The target is a transcriptional antiterminator from Alteromonadales.

Target sequence: MSNLILKCDLHDYLEIACIYKITVELTLKNGVHIVGTPITTGVNKESGEYLVVQIKHGVEDVSIPLLSLQSMRAISSNSHFDKIEFTHE

Starting minibinder sequence: QQRARFDFSDEALLRLVRAILRYLRRLFRNGKLSRSIYQDLKEKLQAFVQRFLARRREERRKKKKKKQ

This is the structural model for those sequences.
């Protein structure tokens, strides 16, 4: 069974983005780009950990499995990160 | 040794928050913390930190104005 989880250091950056409401561009492994503001993370029994991202000026929230994330790039300037590449274990 | 100084207290808060979140995640991944409690504690921590940062920023602005 190939169960992968996001490394703790990389998970921490998702939590930082949620706390500081940092607008980001998320690149998924399937090549999809999502621009929005992370709100929180959660855990689903079936799909594991996920990120909730507010898109379309707050009209819509989407849930993105953490294992589907390839990268997160800060759109708003901040002192925490510029770009995070997600590696999974 | 020239580090950015404008967020020094924010950096200390961030280190504490990261430590707490890592501890909770380790408890959850080791089966010592249920999923619902883990999610609830994360939500509460997130909300607390956001309120703390907002209050500190506002208090610093008000203190500067009152000292005039």

All structures here are computer models, and every effect on binding is predicted from them rather than measured.

Problem: Binder R18, in the first helix, forms a salt bridge with target D12 and rests against target I16. What does R18Y do?

Solution: Predicted affinity falls, so the starting design remains the reference, the best design so far. The variant cannot be placed reliably on the target; a rigid ring may fit poorly where a flexible chain lay.

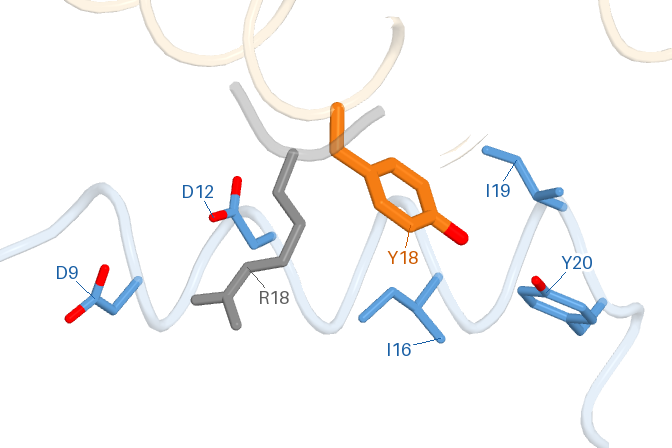
R18Y near target D12 and I16, with the old side chain gray, the new one orange and target residues blue. Each close-up shows one of several predicted models, with close polar atoms joined by dashes; the text follows the consensus of the predictions, so the two can differ.

Problem: In the second helix, binder K42 pairs with the charge of target E15 and hydrogen-bonds to target T41. How does K42Y fare?

Solution: The modelled interface improves, and K42Y enters the reference. Tyrosine lies against both target residues and hydrogen-bonds to both, including the T41 backbone. A broad ring with a polar tip probably more than repays the lost salt bridge.

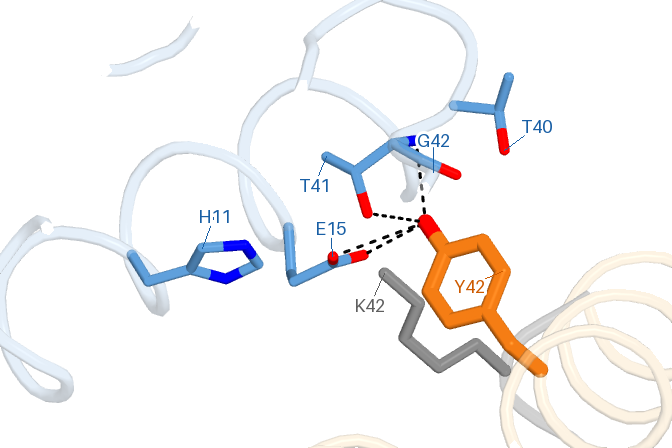
K42Y beside target E15, T40 and T41.

Problem: Binder R25, in the first helix, leans on target C8 and H11. What follows from R25N?

Solution: This is a far poorer predicted binder, and the change is dropped. No dependable binding arrangement emerges. Asparagine may be too short to reach this patch, and it removes a positive charge near several acidic target residues.

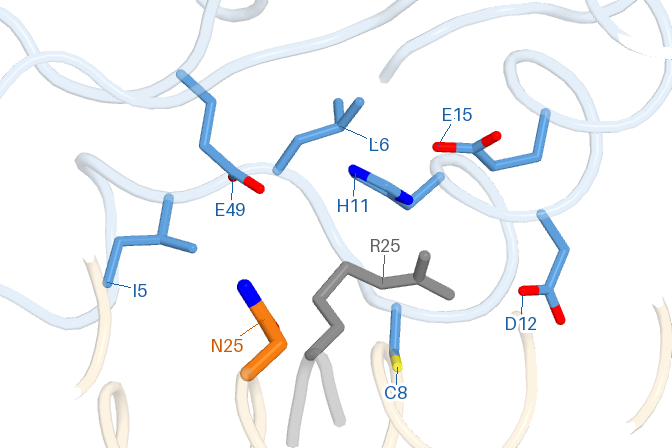
R25N among target C8, H11, D12 and E15.

Problem: Along the binder's first helix, L14 touches target Y20, R18 touches target I16 and I19, and F28 touches target V43. What is the effect of L14R/R18Y/F28H?

Solution: Together the changes are expected to hurt, and none is kept. Binder R14 and H28 retain the old partners, while Y18 meets target E15 and I16 and hydrogen-bonds to the E15 backbone. More polar side chains may suit target Y20 and V43 less well, but this round cannot assign the blame.

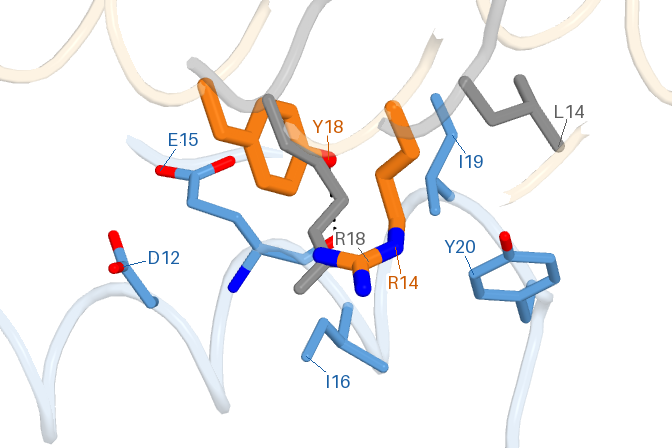
R18Y and L14R with target E15, I16, I19 and Y20.

Problem: Binder R18 still lies against target I16 and I19. How does R18L compare?

Solution: Predicted affinity rises, and R18L is carried forward. Leucine contacts target D12 and I16, while binder L14 gains target I16 and binder L21 gains target E15. Arginine had already lost its salt bridge in the reference, so a compact nonpolar residue plausibly fits the target helix better at little cost.

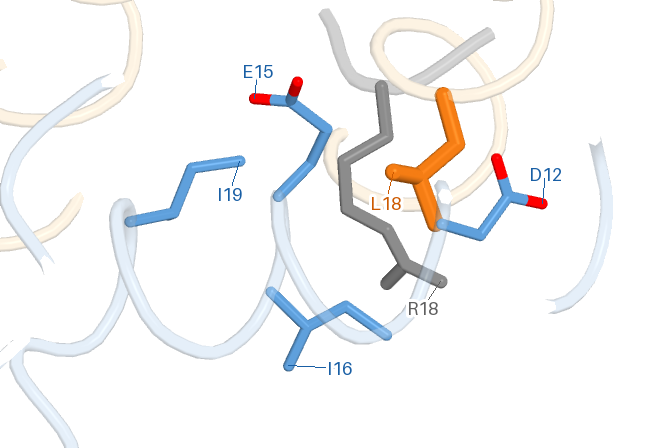
R18L facing target D12, I16 and I19.

Problem: Binder L14 now sits against target I16 and Y20. What happens with L14F?

Solution: The modelled interface deteriorates, so leucine stays. Phenylalanine keeps both partners and adds target I19, but binder L21 loses touch with target E15. The larger ring may disturb how the helices lie together.

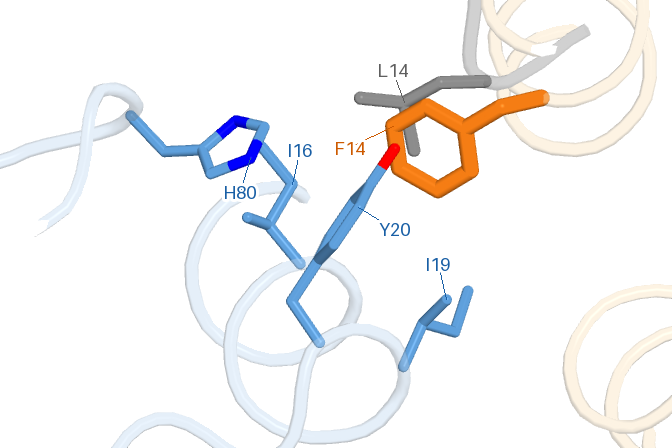
L14F next to target I16, I19 and Y20.

Problem: Binder Y38, in the second helix, rests on target V43. Does removing its hydroxyl with Y38F matter?

Solution: The change is expected to hurt and is left out. The ring still meets target V43; elsewhere, binder Y42 loses its packing against target T41, and binder R25 gains a salt bridge to target E15. The hydroxyl had no evident target partner, so the cost may be indirect.

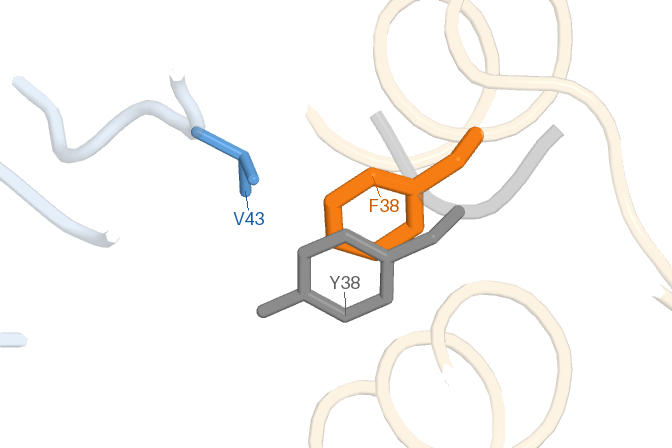
Y38F alongside target V43.

Problem: Binder L18 contacts target D12 and I16. What does a positive charge, L18K, do here?

Solution: Predicted affinity falls sharply, and the reference keeps leucine. Lysine touches the same residues, so the contacts alone do not explain the drop. It forms no salt bridge with target D12, and may pay for partly burying its charge against target I16.

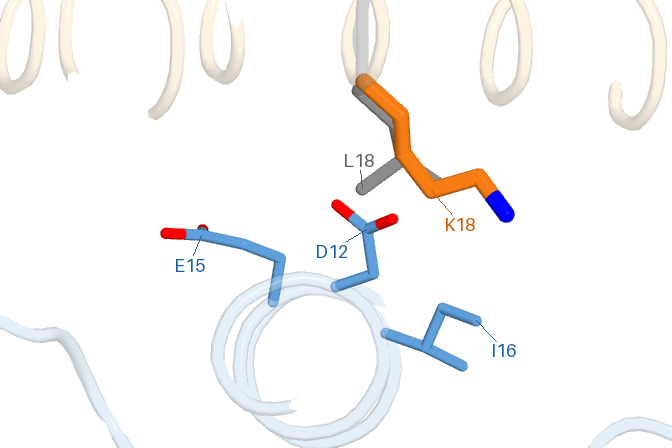
L18K with target D12, E15 and I16.

Problem: Binder L21, in the first helix, touches target E15. In the second, K44 has no lasting target contact, while Q50 meets target I19 and hydrogen-bonds to the backbone of target C18. How does L21F/K44R/Q50K fare?

Solution: The variant is a better predicted binder, and all three changes join the reference. Binder F21 stays on target E15, binder R44 remains unengaged, and binder K50 keeps target I19 while bonding to the backbone of target I39. The larger ring or the relocated hydrogen bond could be responsible, but neither is tested alone.

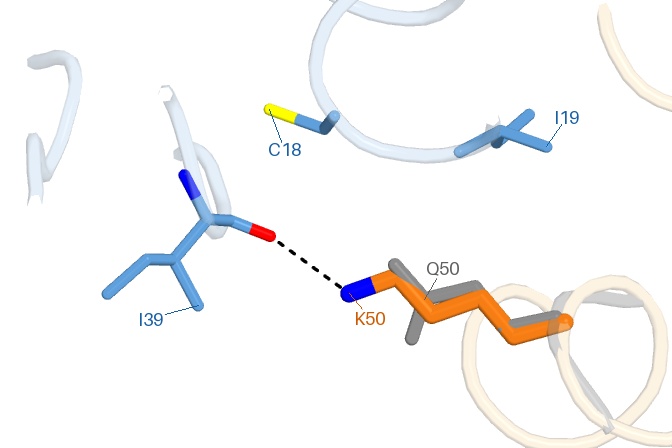
Q50K near target C18, I19 and I39.

Problem: Binder L18 touches target D12, E15 and I16. Binder R25 hydrogen-bonds to target H11 and forms a salt bridge with target E15, while binder K50 spans target I19 and I39. What comes of L18I/R25Y/K50R?

Solution: Predicted affinity falls, leaving the reference unchanged. Binder I18 contacts target I16 and Y20, and binder Y25 meets target C8 and H11 and hydrogen-bonds to target E49. Binder R50 keeps the backbone bond but leaves target I19. The lost salt bridge may contribute, though the three effects cannot be separated.

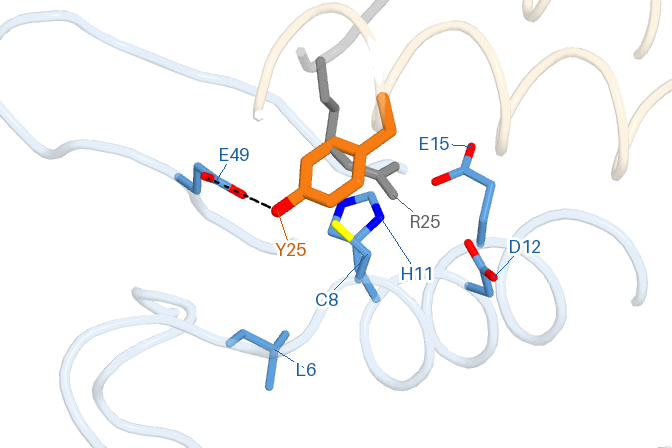
R25Y among target C8, H11, E15 and E49.

Problem: Binder D10, early in the first helix, makes no consistent contact with the target. What does lengthening it with D10E do?

Solution: Predicted affinity is about the same, and the change is not adopted. Glutamate reaches target Y20 and hydrogen-bonds to it. At the edge of an interface, such a bond may merely replace one with water.

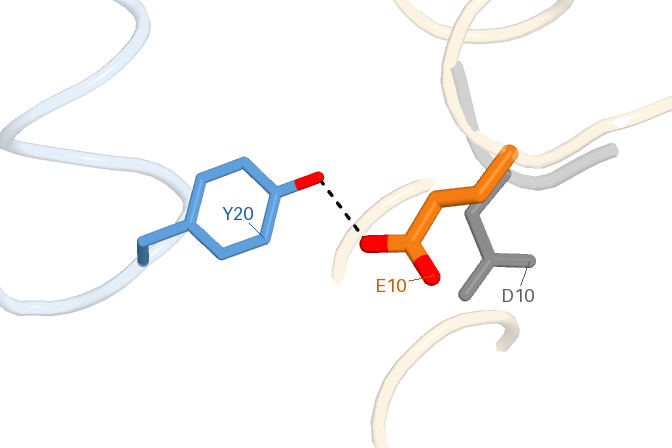
D10E beside target Y20.

Problem: Binder R55, in the second helix, has no regular target partner. How does R55Y compare?

Solution: The modelled interface is essentially unchanged, so the reference stands. Tyrosine finds no partner either, probably because this position lies outside the binding face.

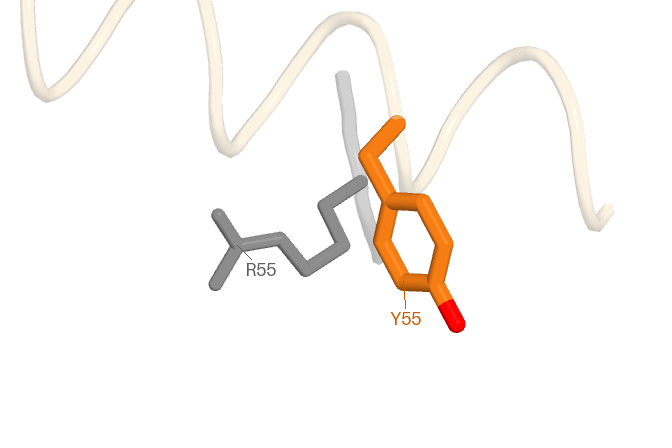
R55Y, with no target residue close enough to draw.

Problem: Binder A4 in the opening loop, D10 in the first helix and E43 in the second all lack stable target contacts. What is the result of A4F/D10E/E43N?

Solution: The variant is a comparable predicted binder and is set aside. Binder F4 stays free, E10 again hydrogen-bonds to target Y20, and binder N43 only grazes target T40. These peripheral contacts appear to add little.

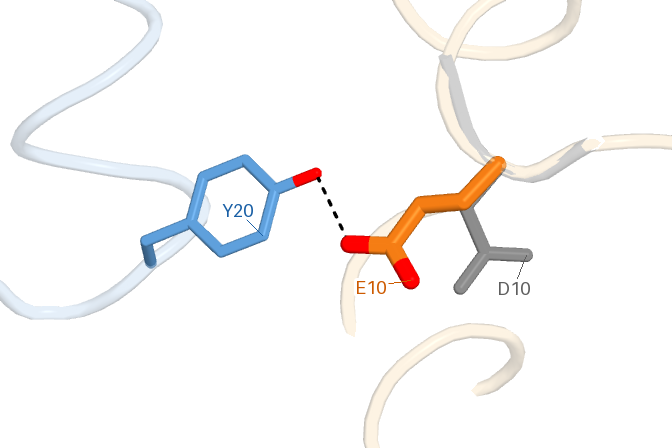
D10E and target Y20.

Problem: Binder R22 touches target C8 and forms a salt bridge with target D12. Binder Q39 hydrogen-bonds to the target backbone at T41 and V43, and binder Y42 engages target E15 and T41. What does R22L/Q39R/Y42W do?

Solution: The modelled interface deteriorates severely, and the changes are discarded. The binder's placement becomes too uncertain to read new contacts. Removing a salt bridge while replacing two hydrogen-bonding residues with bulkier ones plausibly disrupts the polar network, though no single change can be blamed.

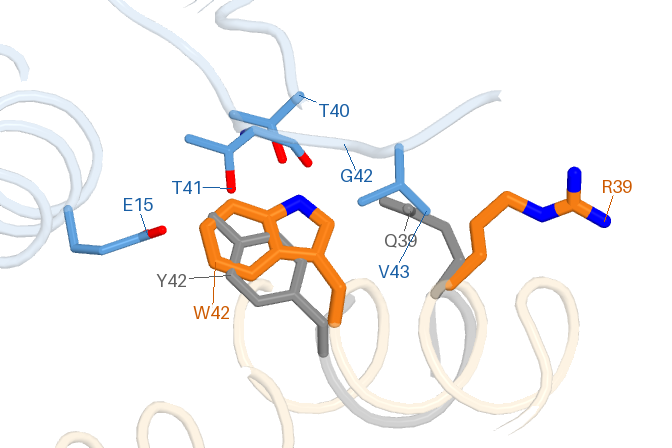
Y42W and Q39R laid onto the earlier design's pose, near target E15, T41 and V43.

Problem: Binder F8, in the opening loop, does not reliably touch the target. What about F8L?

Solution: The change is expected to make little difference, and phenylalanine remains. Leucine is equally unengaged, which suggests that this position contributes little to the interface.

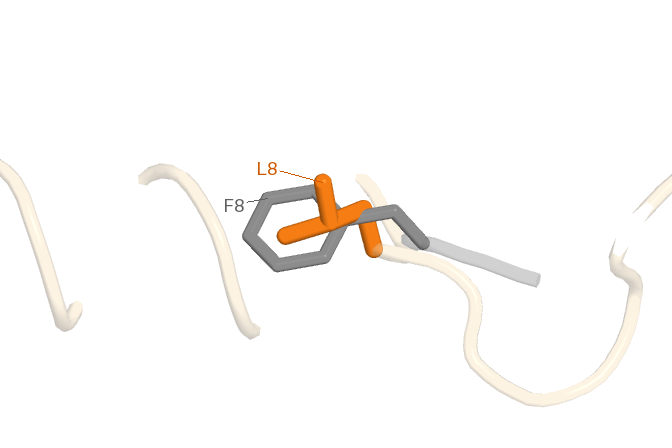
F8L, with no target residue near enough to show.

Problem: Binder K50 lies against target I19 and hydrogen-bonds to the backbone of target I39. How does K50M fare?

Solution: Predicted affinity holds roughly level, and the reference retains lysine. Methionine loses the hydrogen bond but contacts target I19 and K21. Either the added packing compensates or the bond is worth little.

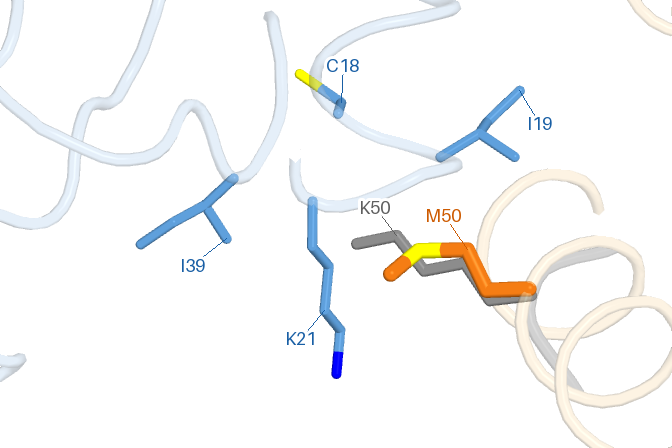
K50M with target I19, K21 and I39.

The best design overall carries R18L/L21F/K42Y/K44R/Q50K. It is a far better predicted binder than the start, and its interface is modelled with confidence.

Final sequence: QQRARFDFSDEALLRLVLAIFRYLRRLFRNGKLSRSIYQDLYERLQAFVKRFLARRREERRKKKKKKQ

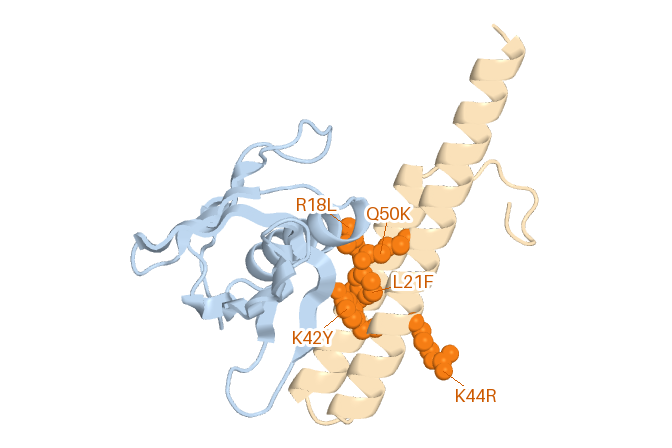
The final complex, with the target pale blue, the binder pale orange and side chains that differ from the start as orange spheres.

The predictions favor a binder that covers the target helix from H11 to Y20 and hydrogen-bonds along the target strand from I39 to V43. The clearest preferences are leucine at binder position 18, against target D12, E15 and I16, and tyrosine at position 42, linking target E15 and T41. Both replace positive residues, so an acidic neighbor does not always call for an opposite charge. Single changes also favor leucine over phenylalanine at binder position 14, arginine over asparagine at 25, and tyrosine over phenylalanine at 38.

Other positions are supported only by modelled contacts or combined changes. Binder F21 covers target E15, F28 covers target V43, and binder V49 and L53 meet target I19 and Y20. Binder R22 and R29 pair with target D12 and E49, while binder Q39 and Q46 bond to the strand's backbone. Binder position 50 accepts lysine or methionine, both long enough to reach target I19.

The predictions argue against lysine or tyrosine at binder position 18, a short polar residue at 25, and replacing R22, Q39 and Y42 together. They show little to gain from the changes tried at peripheral binder positions 4, 8, 10, 43 and 55.